The starting design is a 124-residue nanobody (VHH) that lays its CDR3 along a strand near the C-terminus of its target, the anaerobic ribonucleoside-triphosphate reductase-activating protein from Exiguobacterium. All structures and outcomes described here are computed predictions rather than measurements.

Target sequence: MMRVLSVLDESVVDGPGVRTVIFTAGCPHRCPGCHNPESWNPRGGEEVTVESLLERVEASGWDGVTVSGGEPFLQPRELSRLVRGCKALGKNVWVYTGYTLEALEQLEDEQVKDVLDNADVLVDGKFVETLLDRSLRFRGSSNQRIIFLNKV

Starting design: QVQLVESGGGLVQAGGSLRLSCAASGFTSSRLIMGWYRQAPGKQRELVAAITSNGLTFYGDSVKGRFTISRGNAKNTVYLQMNSLSVEDTAVYYCARLILVIVGDEPTLEPSYWGQGTQVTVSS

In silico complex, binder last:
């Protein structure tokens, strides 16, 4: 079961092209100026099966899936299953996180490693209000990075 | 425990050769981009060579044709073969893990993790 705030069946602002976006519940970062402080509550949203999320991704038919919201890595087991399922459906997978790639690697958590091994792109870094830049594509603040995890 | 461990540095005469190696641990090997940087006294750290997970290579202009980067069979080890060394090649050589990021609208290789470095000294 994964706690999810919402699913946006199509978006053009959360990665390239048109994508299904899954907004996960729970966030430890508490960034000043956060656009969705409701996401901080780990009991927010609703519990859904990863299987039901995959059915929704398949039904929407887009080439890409973005997992964002609060902090997806608070639910690493479910995130790993979701990412693997989306990849099995042939989808391009983006994951947003308030951690850095380096911090995720230092956790030495097998589910976190599995997500990093299977996702295509990681957008890492906390939103930093003083670094807000509305001209940035797919990011809110200039400290955030778009990292290509899949082949180079 | 993410680690990059360099070896193979030392003293060599001008015109000579050295081979550096770097072993990576704690990274995902299938996506590992690795490279070498160097820093001479009083200078900025500069890219020497990089190799992508699929074997594409990049070289700094000052070493092109003299240095060769390669990847070991295990993919977690890279080598820097340095030939025709001159005193200008004297520096601390750092192994690095690189990531491909977007800066502005352009993809850029960015170092994200560094080794402790190994000294290369070329005597005249």
């Amino acid at each position: 079961m994964m706690r999810v705030l919402s699913v946006l069946d199509e978006s053009v602002v959360d990665g390239p092209g048109v994508r299904t976006v899954i907004f996960t519940a729970g966030c430890p970062h508490r960034c000043p100026g956060c656009h969705n402080p409701e996401s901080w509550n780990p009991r927010g949203g609703e519990e859904v099966t990863v299987e039901s999320l995959l059915e929704r991704v398949e039904a929407s038919g887009w080439d890409g899936v973005t997992v964002s919201g609060g902090e997806p890595f608070l639910q690493p087991r479910e995130l790993s299953r979701l990412v693997r399922g989306c990849k099995a459906l042939g989808k391009n997978v983006w994951v947003y996180t308030g951690y850095t790639l380096e911090a995720l690697e230092q956790l030495e958590d097998e589910q976190v490693k599995d997500v990093l091994d299977n996702a295509d792109v990681l957008v890492d870094g906390k939103f930093v209000e003083t670094l807000l830049d509305r001209s940035l594509r797919f990011r809110g603040s200039s400290n955030q990075r778009i990292i290509f995890l899949n082949k180079v | 425990q993410v680690q990059l461990v360099e070896s193979g540095g030392g003293l060599v005469q001008a015109g000579g050769s050295l081979r550096l190696s770097c072993a990576a641990s704690g990274f995902t090997s299938s996506r590992l981009i690795m490279g070498w940087y160097r820093q001479a006294p009083g200078k900025q750290r500069e890219l020497v060579a990089a190799i992508t997970s699929n074997g594409l290579t990049f070289y700094g202009d000052s070493v092109k044709g003299r240095f060769t980067i390669s990847r070991g069979n295990a993919k977690n080890t890279v080598y820097l073969q340095m030939n025709s060394l001159s005193v200008e090649d004297t520096a601390v050589y750092y192994c690095a893990r690189l990531i491909l990021v977007i800066v502005g609208d352009e993809p850029t290789l960015e170092p994200s993790y560094w080794g402790q470095g190994t000294q290369v000294t070329v005597s005249s």

Numbering runs sequentially along each chain and follows no antibody scheme. In CDR3, Leu100 and Ile102 form main-chain hydrogen bonds with target Phe148 and Ile146, while Ile99 and Val101 rest against target Ile147 and Arg145. Binder Arg97 forms a salt bridge with Glu105 on a target helix. In CDR1, Thr28 and Arg31 engage the region around target Asp117. Binder Ile33, together with Thr52 and Asn54 of CDR2, meets the last target residue, Val152. Each candidate is built on, and compared with, the working design, meaning the best design at that point.

Candidate 1 combines p.Arg31Asp in CDR1 with p.Arg97Lys in CDR3. Arg31 hydrogen-bonds to the target backbone at Leu116, Asp117, Ala119 and Leu149, and Arg97 pairs with target Glu105. The predicted outcome is a destabilized complex, and both replacements are dropped. The variant cannot be placed reliably, so its contacts are unknown. Aspartate cannot donate arginine's hydrogen bonds and may be repelled by target Asp117, although the lysine could also contribute.

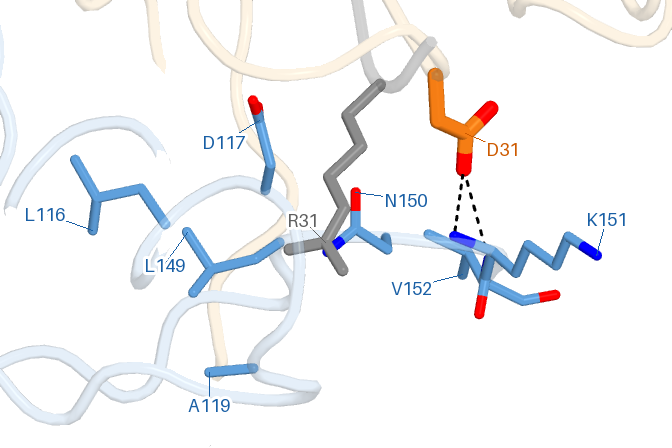
The p.Arg31Asp site, with the old side chain in gray, the new one in orange and target residues, including Leu116, Asp117, Ala119 and Leu149, in blue. Each close-up shows one of several predicted models, with close polar atoms joined by dashes; the discussion ignores those that don't recur across predictions.

Candidate 2 carries p.Ile99Thr in CDR3, where the isoleucine lies against target Ile147. The modelled interaction loses strength against the working design, so Ile99 stays. No dependable binding geometry emerges, but the smaller, more polar threonine is plausibly a poorer partner for a hydrocarbon surface.

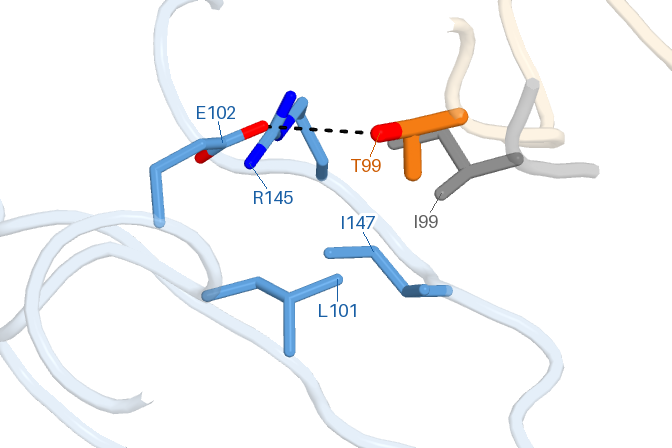
p.Ile99Thr with target Leu101, Glu102, Arg145 and Ile147.

Candidate 3 pairs p.Val101Tyr with p.Tyr113Ser, both in CDR3. Val101 rests against target Arg145, and Tyr113 grazes target Gln106. Given these replacements, the binder is expected to bind the target worse, and neither is kept. Its placement is uncertain, and this comparison cannot separate the ring added at one position from the ring removed at the other.

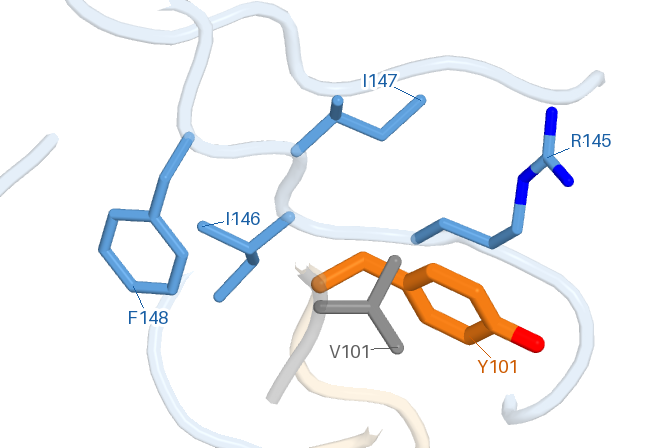
p.Val101Tyr in candidate 3, with target Arg145 through Phe148.

Candidate 4 carries p.Val101Tyr alone, again changing the valine beside target Arg145. The predicted call is reduced binding, and Val101 remains. Once more the binder has no well-defined position. The tyrosine is thus unfavorable by itself, perhaps because it is too bulky where CDR3 runs close to the target strand. The effect of p.Tyr113Ser remains unresolved.

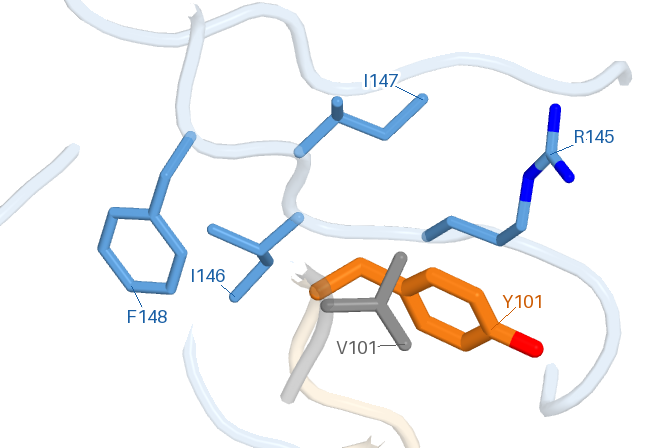
p.Val101Tyr in candidate 4, with target Arg145 through Phe148.

Candidate 5 introduces p.Ile99Leu and p.Asp105Asn in CDR3. Ile99 contacts target Ile147, whereas binder Asp105 has no consistent partner. In silico this looks like an upgrade, and both replacements enter the working design. Leu99 reaches target Leu101 as well as Ile147, and Asn105 brushes the target loop at Ser135, Leu136, Arg137 and Arg139. The backbone of binder Gly104 gains a hydrogen bond to target Arg139, while Arg31 loses its bond to target Leu116. Leucine, which branches farther from the backbone, may better span the hydrophobic surface between helix and strand, but neither replacement can be credited alone.

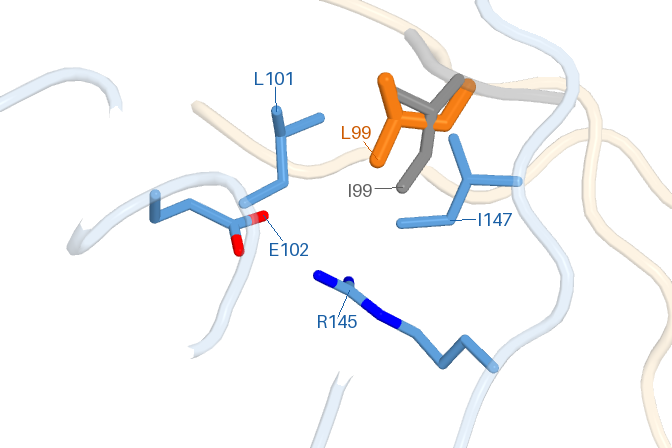
p.Ile99Leu with target Leu101, Glu102, Arg145 and Ile147.

Candidate 6 combines p.Ile33Leu in CDR1 with p.Glu110Asp in CDR3. Ile33 touches target Val152, and Glu110 forms a salt bridge with target Arg145. The computed outcome leaves the stability of the complex about unchanged, and the pair is not adopted. Both contacts persist, probably because each replacement preserves the relevant chemistry, hydrophobicity in one case and negative charge in the other.

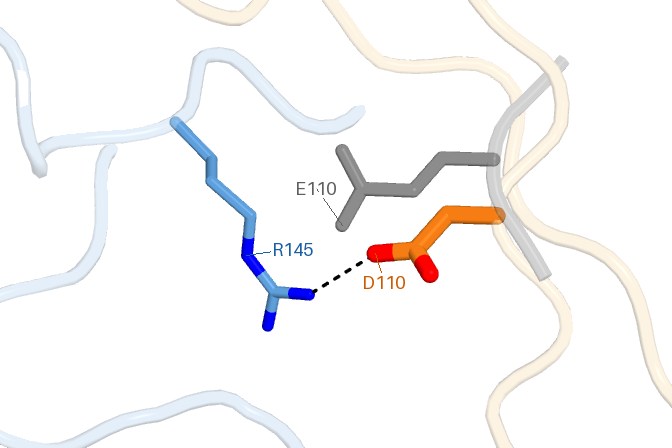
p.Glu110Asp with target Arg145.

Candidate 7 carries p.Leu56Gly at a CDR2 position with no lasting target contact. The predicted interaction keeps roughly the strength of the working design, which retains Leu56. Glycine makes no stable contact either, suggesting that this side chain contributes little to the interface.

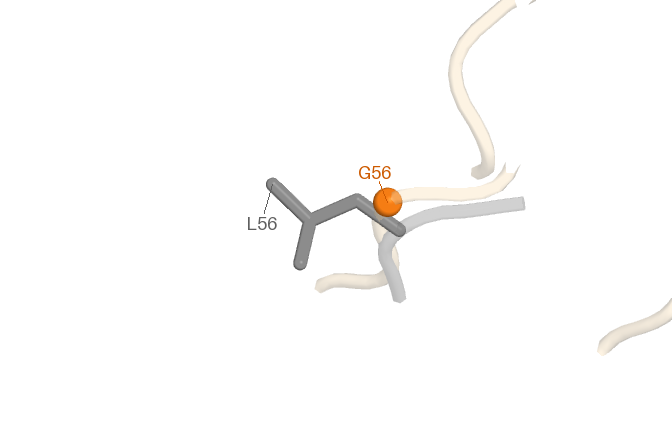
p.Leu56Gly, with no target residue close enough to be drawn.

Candidate 8 carries p.Phe58Ile, also in CDR2, where the phenylalanine has no regular partner on the target. With this replacement, the binder is expected to bind much as before, and Phe58 stays. Isoleucine likewise does not engage the target, which probably explains why removing the ring matters little.

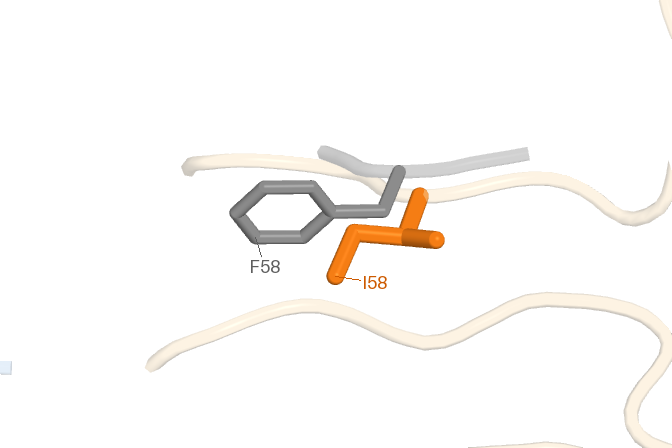
p.Phe58Ile, with no target residue near enough to appear.

Candidate 9 joins p.Asn54Ser in CDR2 to p.Val103Leu in CDR3. In the working design, Asn54 only skims target Val152, and Val103 has a similarly faint contact with target Arg139. The prediction is enhanced binding, and both are carried forward. Ser54 hydrogen-bonds to the Val152 backbone, while Leu103 lightly touches target Arg139 and Ser142 through Arg145. A short hydroxyl side chain may suit the target's chain end, and the longer leucine may cover more of the loop, but their contributions are not separated.

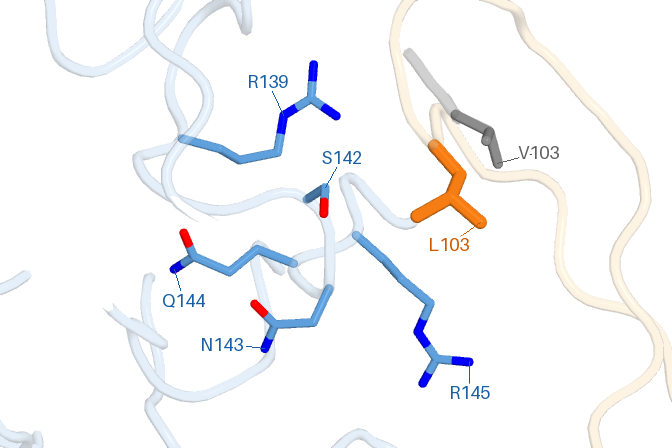
p.Val103Leu with target Arg139 and Ser142 through Arg145.

Candidate 10 carries p.Arg97Ser at the CDR3 arginine that pairs with target Glu105. Checked computationally, it looks like a downgrade, so Arg97 is retained. Ser97 holds no consistent contact with the target. The likely cause is loss of the salt bridge, since serine has neither the charge nor the reach to make it.

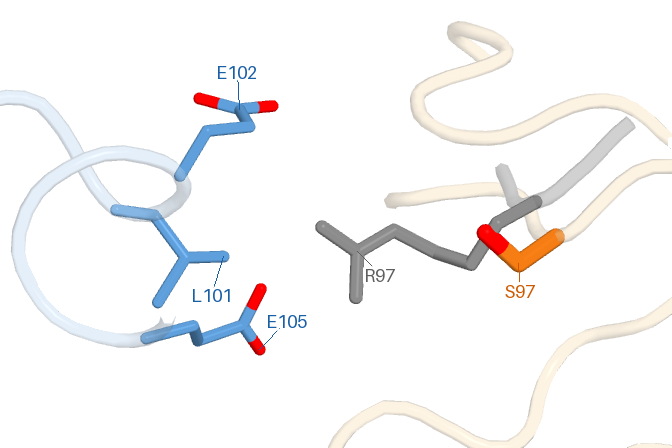
p.Arg97Ser with target Leu101, Glu102 and Glu105.

Candidate 11 carries p.Thr52Phe in CDR2, where threonine sits against target Val152. The replacement is predicted to stabilize the complex and joins the working design. Phe52 keeps the Val152 contact, and hydrogen bonds appear from binder Ser53 to the Val152 backbone and from binder Thr28 to target Lys113. The ring probably offers valine a broader nonpolar surface and may also settle the neighboring loops.

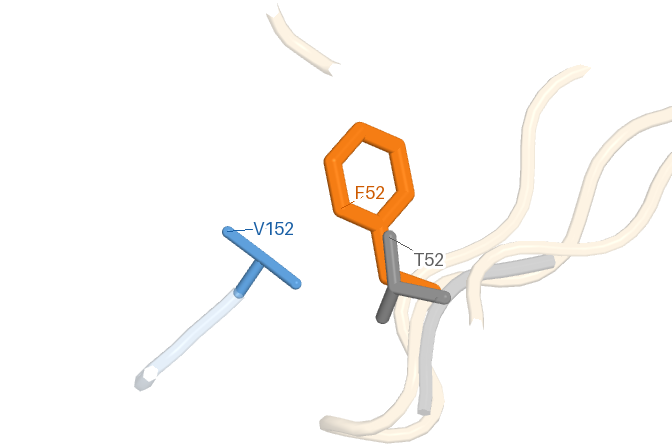
p.Thr52Phe with target Val152.

Candidate 12 restores two starting residues through p.Ser54Asn and p.Leu99Ile. Ser54 now has only marginal contact with target Val152, while Leu99 spans target Leu101 and Ile147. The modelled interaction loses a great deal of strength against the working design, and the reversions are discarded. Asn54 lies against Val152, Ile99 reaches Ile147 but not Leu101, and binder Thr28 loses its bond to target Lys113. This fits a preference for leucine at position 99, although the change at position 54 may share responsibility.

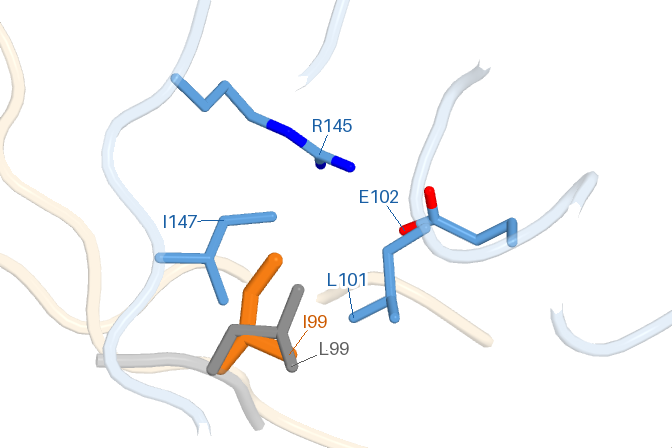
p.Leu99Ile with target Leu101, Glu102, Arg145 and Ile147.

Candidate 13 combines p.Ile33Leu in CDR1 with p.Gly104Ile in CDR3. Ile33 contacts target Val152, and the Gly104 backbone bonds to target Arg139. Given this pair, the binder is predicted to bind less well, and the working design stands. Leu33 only grazes Val152, whereas Ile104 keeps the backbone bond. Binder Leu100 gains contact with Val152 and binder Ile102 a backbone bond to Arg139, but Thr28 trades its hydrogen bond to target Lys113 for simple contact, and Arg31 leaves target Asn150. Because p.Ile33Leu is tolerated in candidate 6, the loss of glycine's flexibility is the more plausible cause, though it is not tested alone.

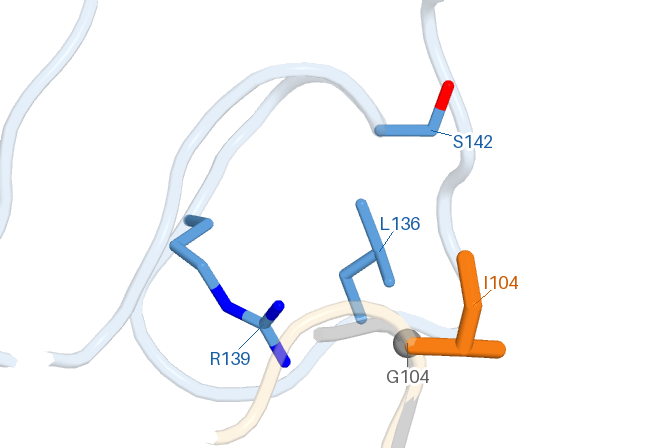
p.Gly104Ile with target Leu136, Arg139 and Ser142.

Candidate 14 carries p.Leu32Asn and p.Met34Leu, at CDR1 positions that have no steady partners on the target. The computed call is reduced binding, and neither is adopted. The new residues do not engage the target either, yet binder Thr28 loses its hydrogen bonds to target Lys113 and Asp117, and Arg31 loses contact with target Asn150. One or both original residues may support the shape of CDR1 from within.

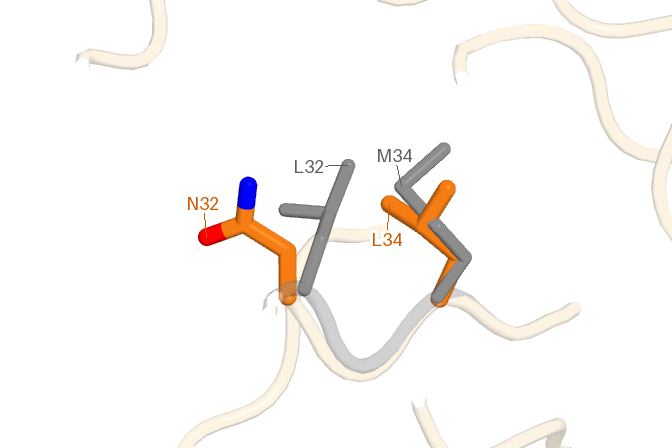
p.Leu32Asn and p.Met34Leu, with no target residue close enough to be drawn.

Candidate 15 carries p.Leu99Arg at the CDR3 leucine that meets target Leu101 and Ile147. In silico it looks like a large downgrade, and Leu99 is kept. No trustworthy arrangement of the complex is obtained. Although target Glu102 and Glu105 are nearby, placing a long, charged side chain on this hydrophobic patch is probably costly, in line with the result for polar threonine.

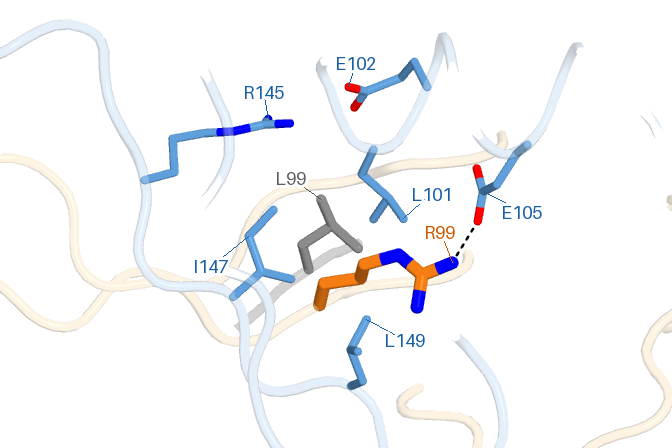
p.Leu99Arg with target residues including Leu101, Glu102, Glu105 and Ile147.

Candidate 16 carries p.Ser53Val in CDR2, where serine bonds to the backbone of target Val152 through both its main chain and its hydroxyl. The predicted outcome is a less stable complex, so Ser53 remains. Val53 keeps the main-chain bond and rests against Val152, but the side-chain bond is gone. Binder Thr28 touches target Lys113 but no longer bonds to it or to Asp117, and binder Tyr113 loses a hydrogen bond to target Glu105. Nonpolar contact apparently does not make up for the hydroxyl.

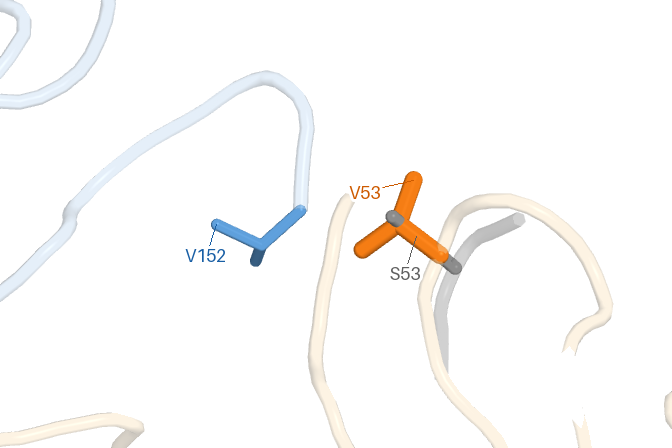
p.Ser53Val with target Val152.

Candidate 17 carries p.Leu100Val in CDR3, where leucine meets target Phe148 through both a main-chain hydrogen bond and side-chain contact. The predicted interaction is far weaker than that of the working design, and Leu100 stays. Val100 preserves both kinds of contact, while hydrogen bonds from binder Thr28 to target Lys113 and from binder Tyr113 to target Glu105 disappear. The local contacts do not explain so large a loss; the shorter, beta-branched valine may cover the ring less fully or shift the binder.

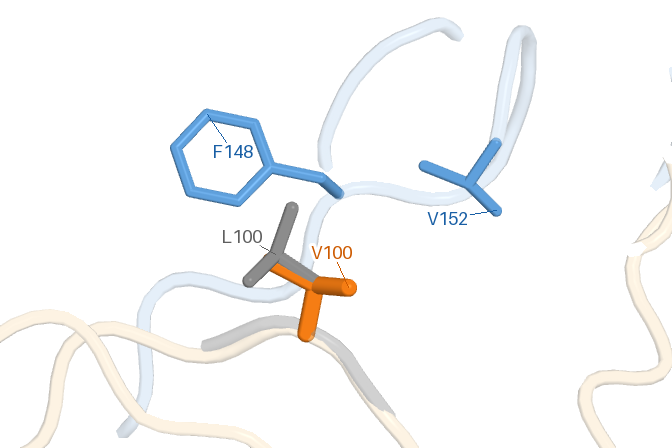
p.Leu100Val with target Phe148 and Val152.

Candidate 18 carries p.Pro107Leu at a CDR3 proline with no persistent target contact. Given this replacement, the binder is expected to bind the target better, and the variant becomes the working design. Leu107 lies against target Phe148, joining binder Leu100 and Ile102. It probably extends the hydrophobic cluster around that ring, and release of proline's backbone constraint may also help.

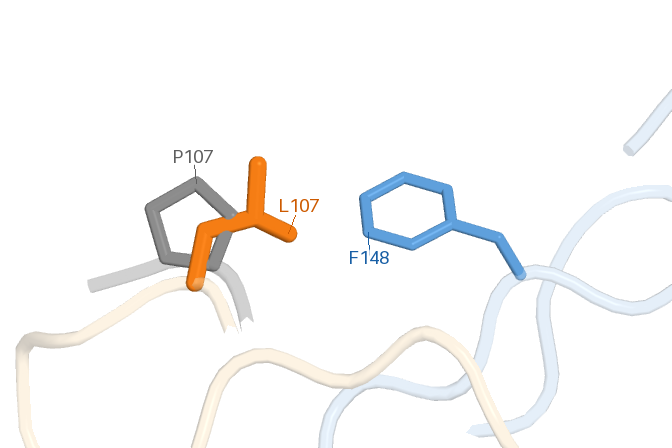
p.Pro107Leu with target Phe148.

Candidate 18 is the best design overall, carrying p.Thr52Phe, p.Asn54Ser, p.Ile99Leu, p.Val103Leu, p.Asp105Asn and p.Pro107Leu. It is predicted to bind far better than the starting design, although confidence in its modelled interface is only moderate.

Final design: QVQLVESGGGLVQAGGSLRLSCAASGFTSSRLIMGWYRQAPGKQRELVAAIFSSGLTFYGDSVKGRFTISRGNAKNTVYLQMNSLSVEDTAVYYCARLLLVILGNELTLEPSYWGQGTQVTVSS

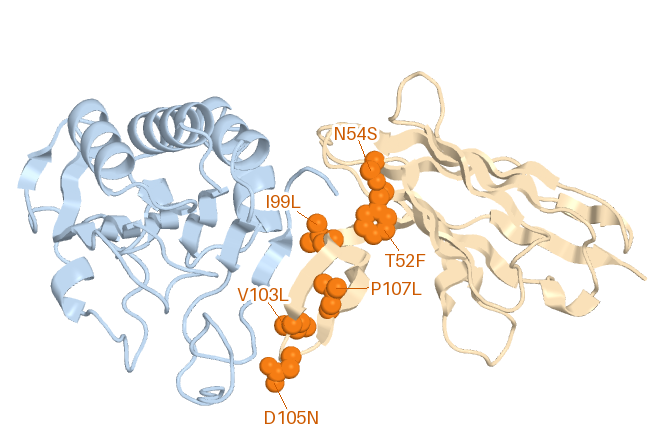
The whole final complex, with the target in pale blue, the binder in pale orange and side chains that differ from the start as orange spheres.

For this target, the predictions favor a CDR3 that pairs its backbone with the Ile146 to Phe148 strand and covers it with aliphatic side chains. Binder Leu100, Ile102 and Leu107 gather around target Phe148, Leu99 spans target Leu101 and Ile147, and a compact valine suits binder position 101. Charged partners flank this core, with binder Arg97 at target Glu105, an acidic residue at position 110 facing target Arg145, and Arg31 forming salt bridges with target Glu105 and Asp117 in the final model. Binder Thr28 adds hydrogen bonds to target Lys113 and Asp117. At target Val152, the favored arrangement is an aromatic ring at position 52 and a serine hydroxyl at 53. Binder Ser54, Leu103 and Asn105 are supported only as members of pairs, and positions 56 and 58 appear tolerant.

The predictions disfavor polar or charged residues at binder position 99, a shorter side chain at 100, a bulky ring at 101, and loss of the charge at 97 or the hydroxyl at 53. With less certainty, because the evidence comes from paired replacements, they also argue against an acid at 31, a branched residue in place of Gly104, and disturbing Leu32 and Met34 within CDR1.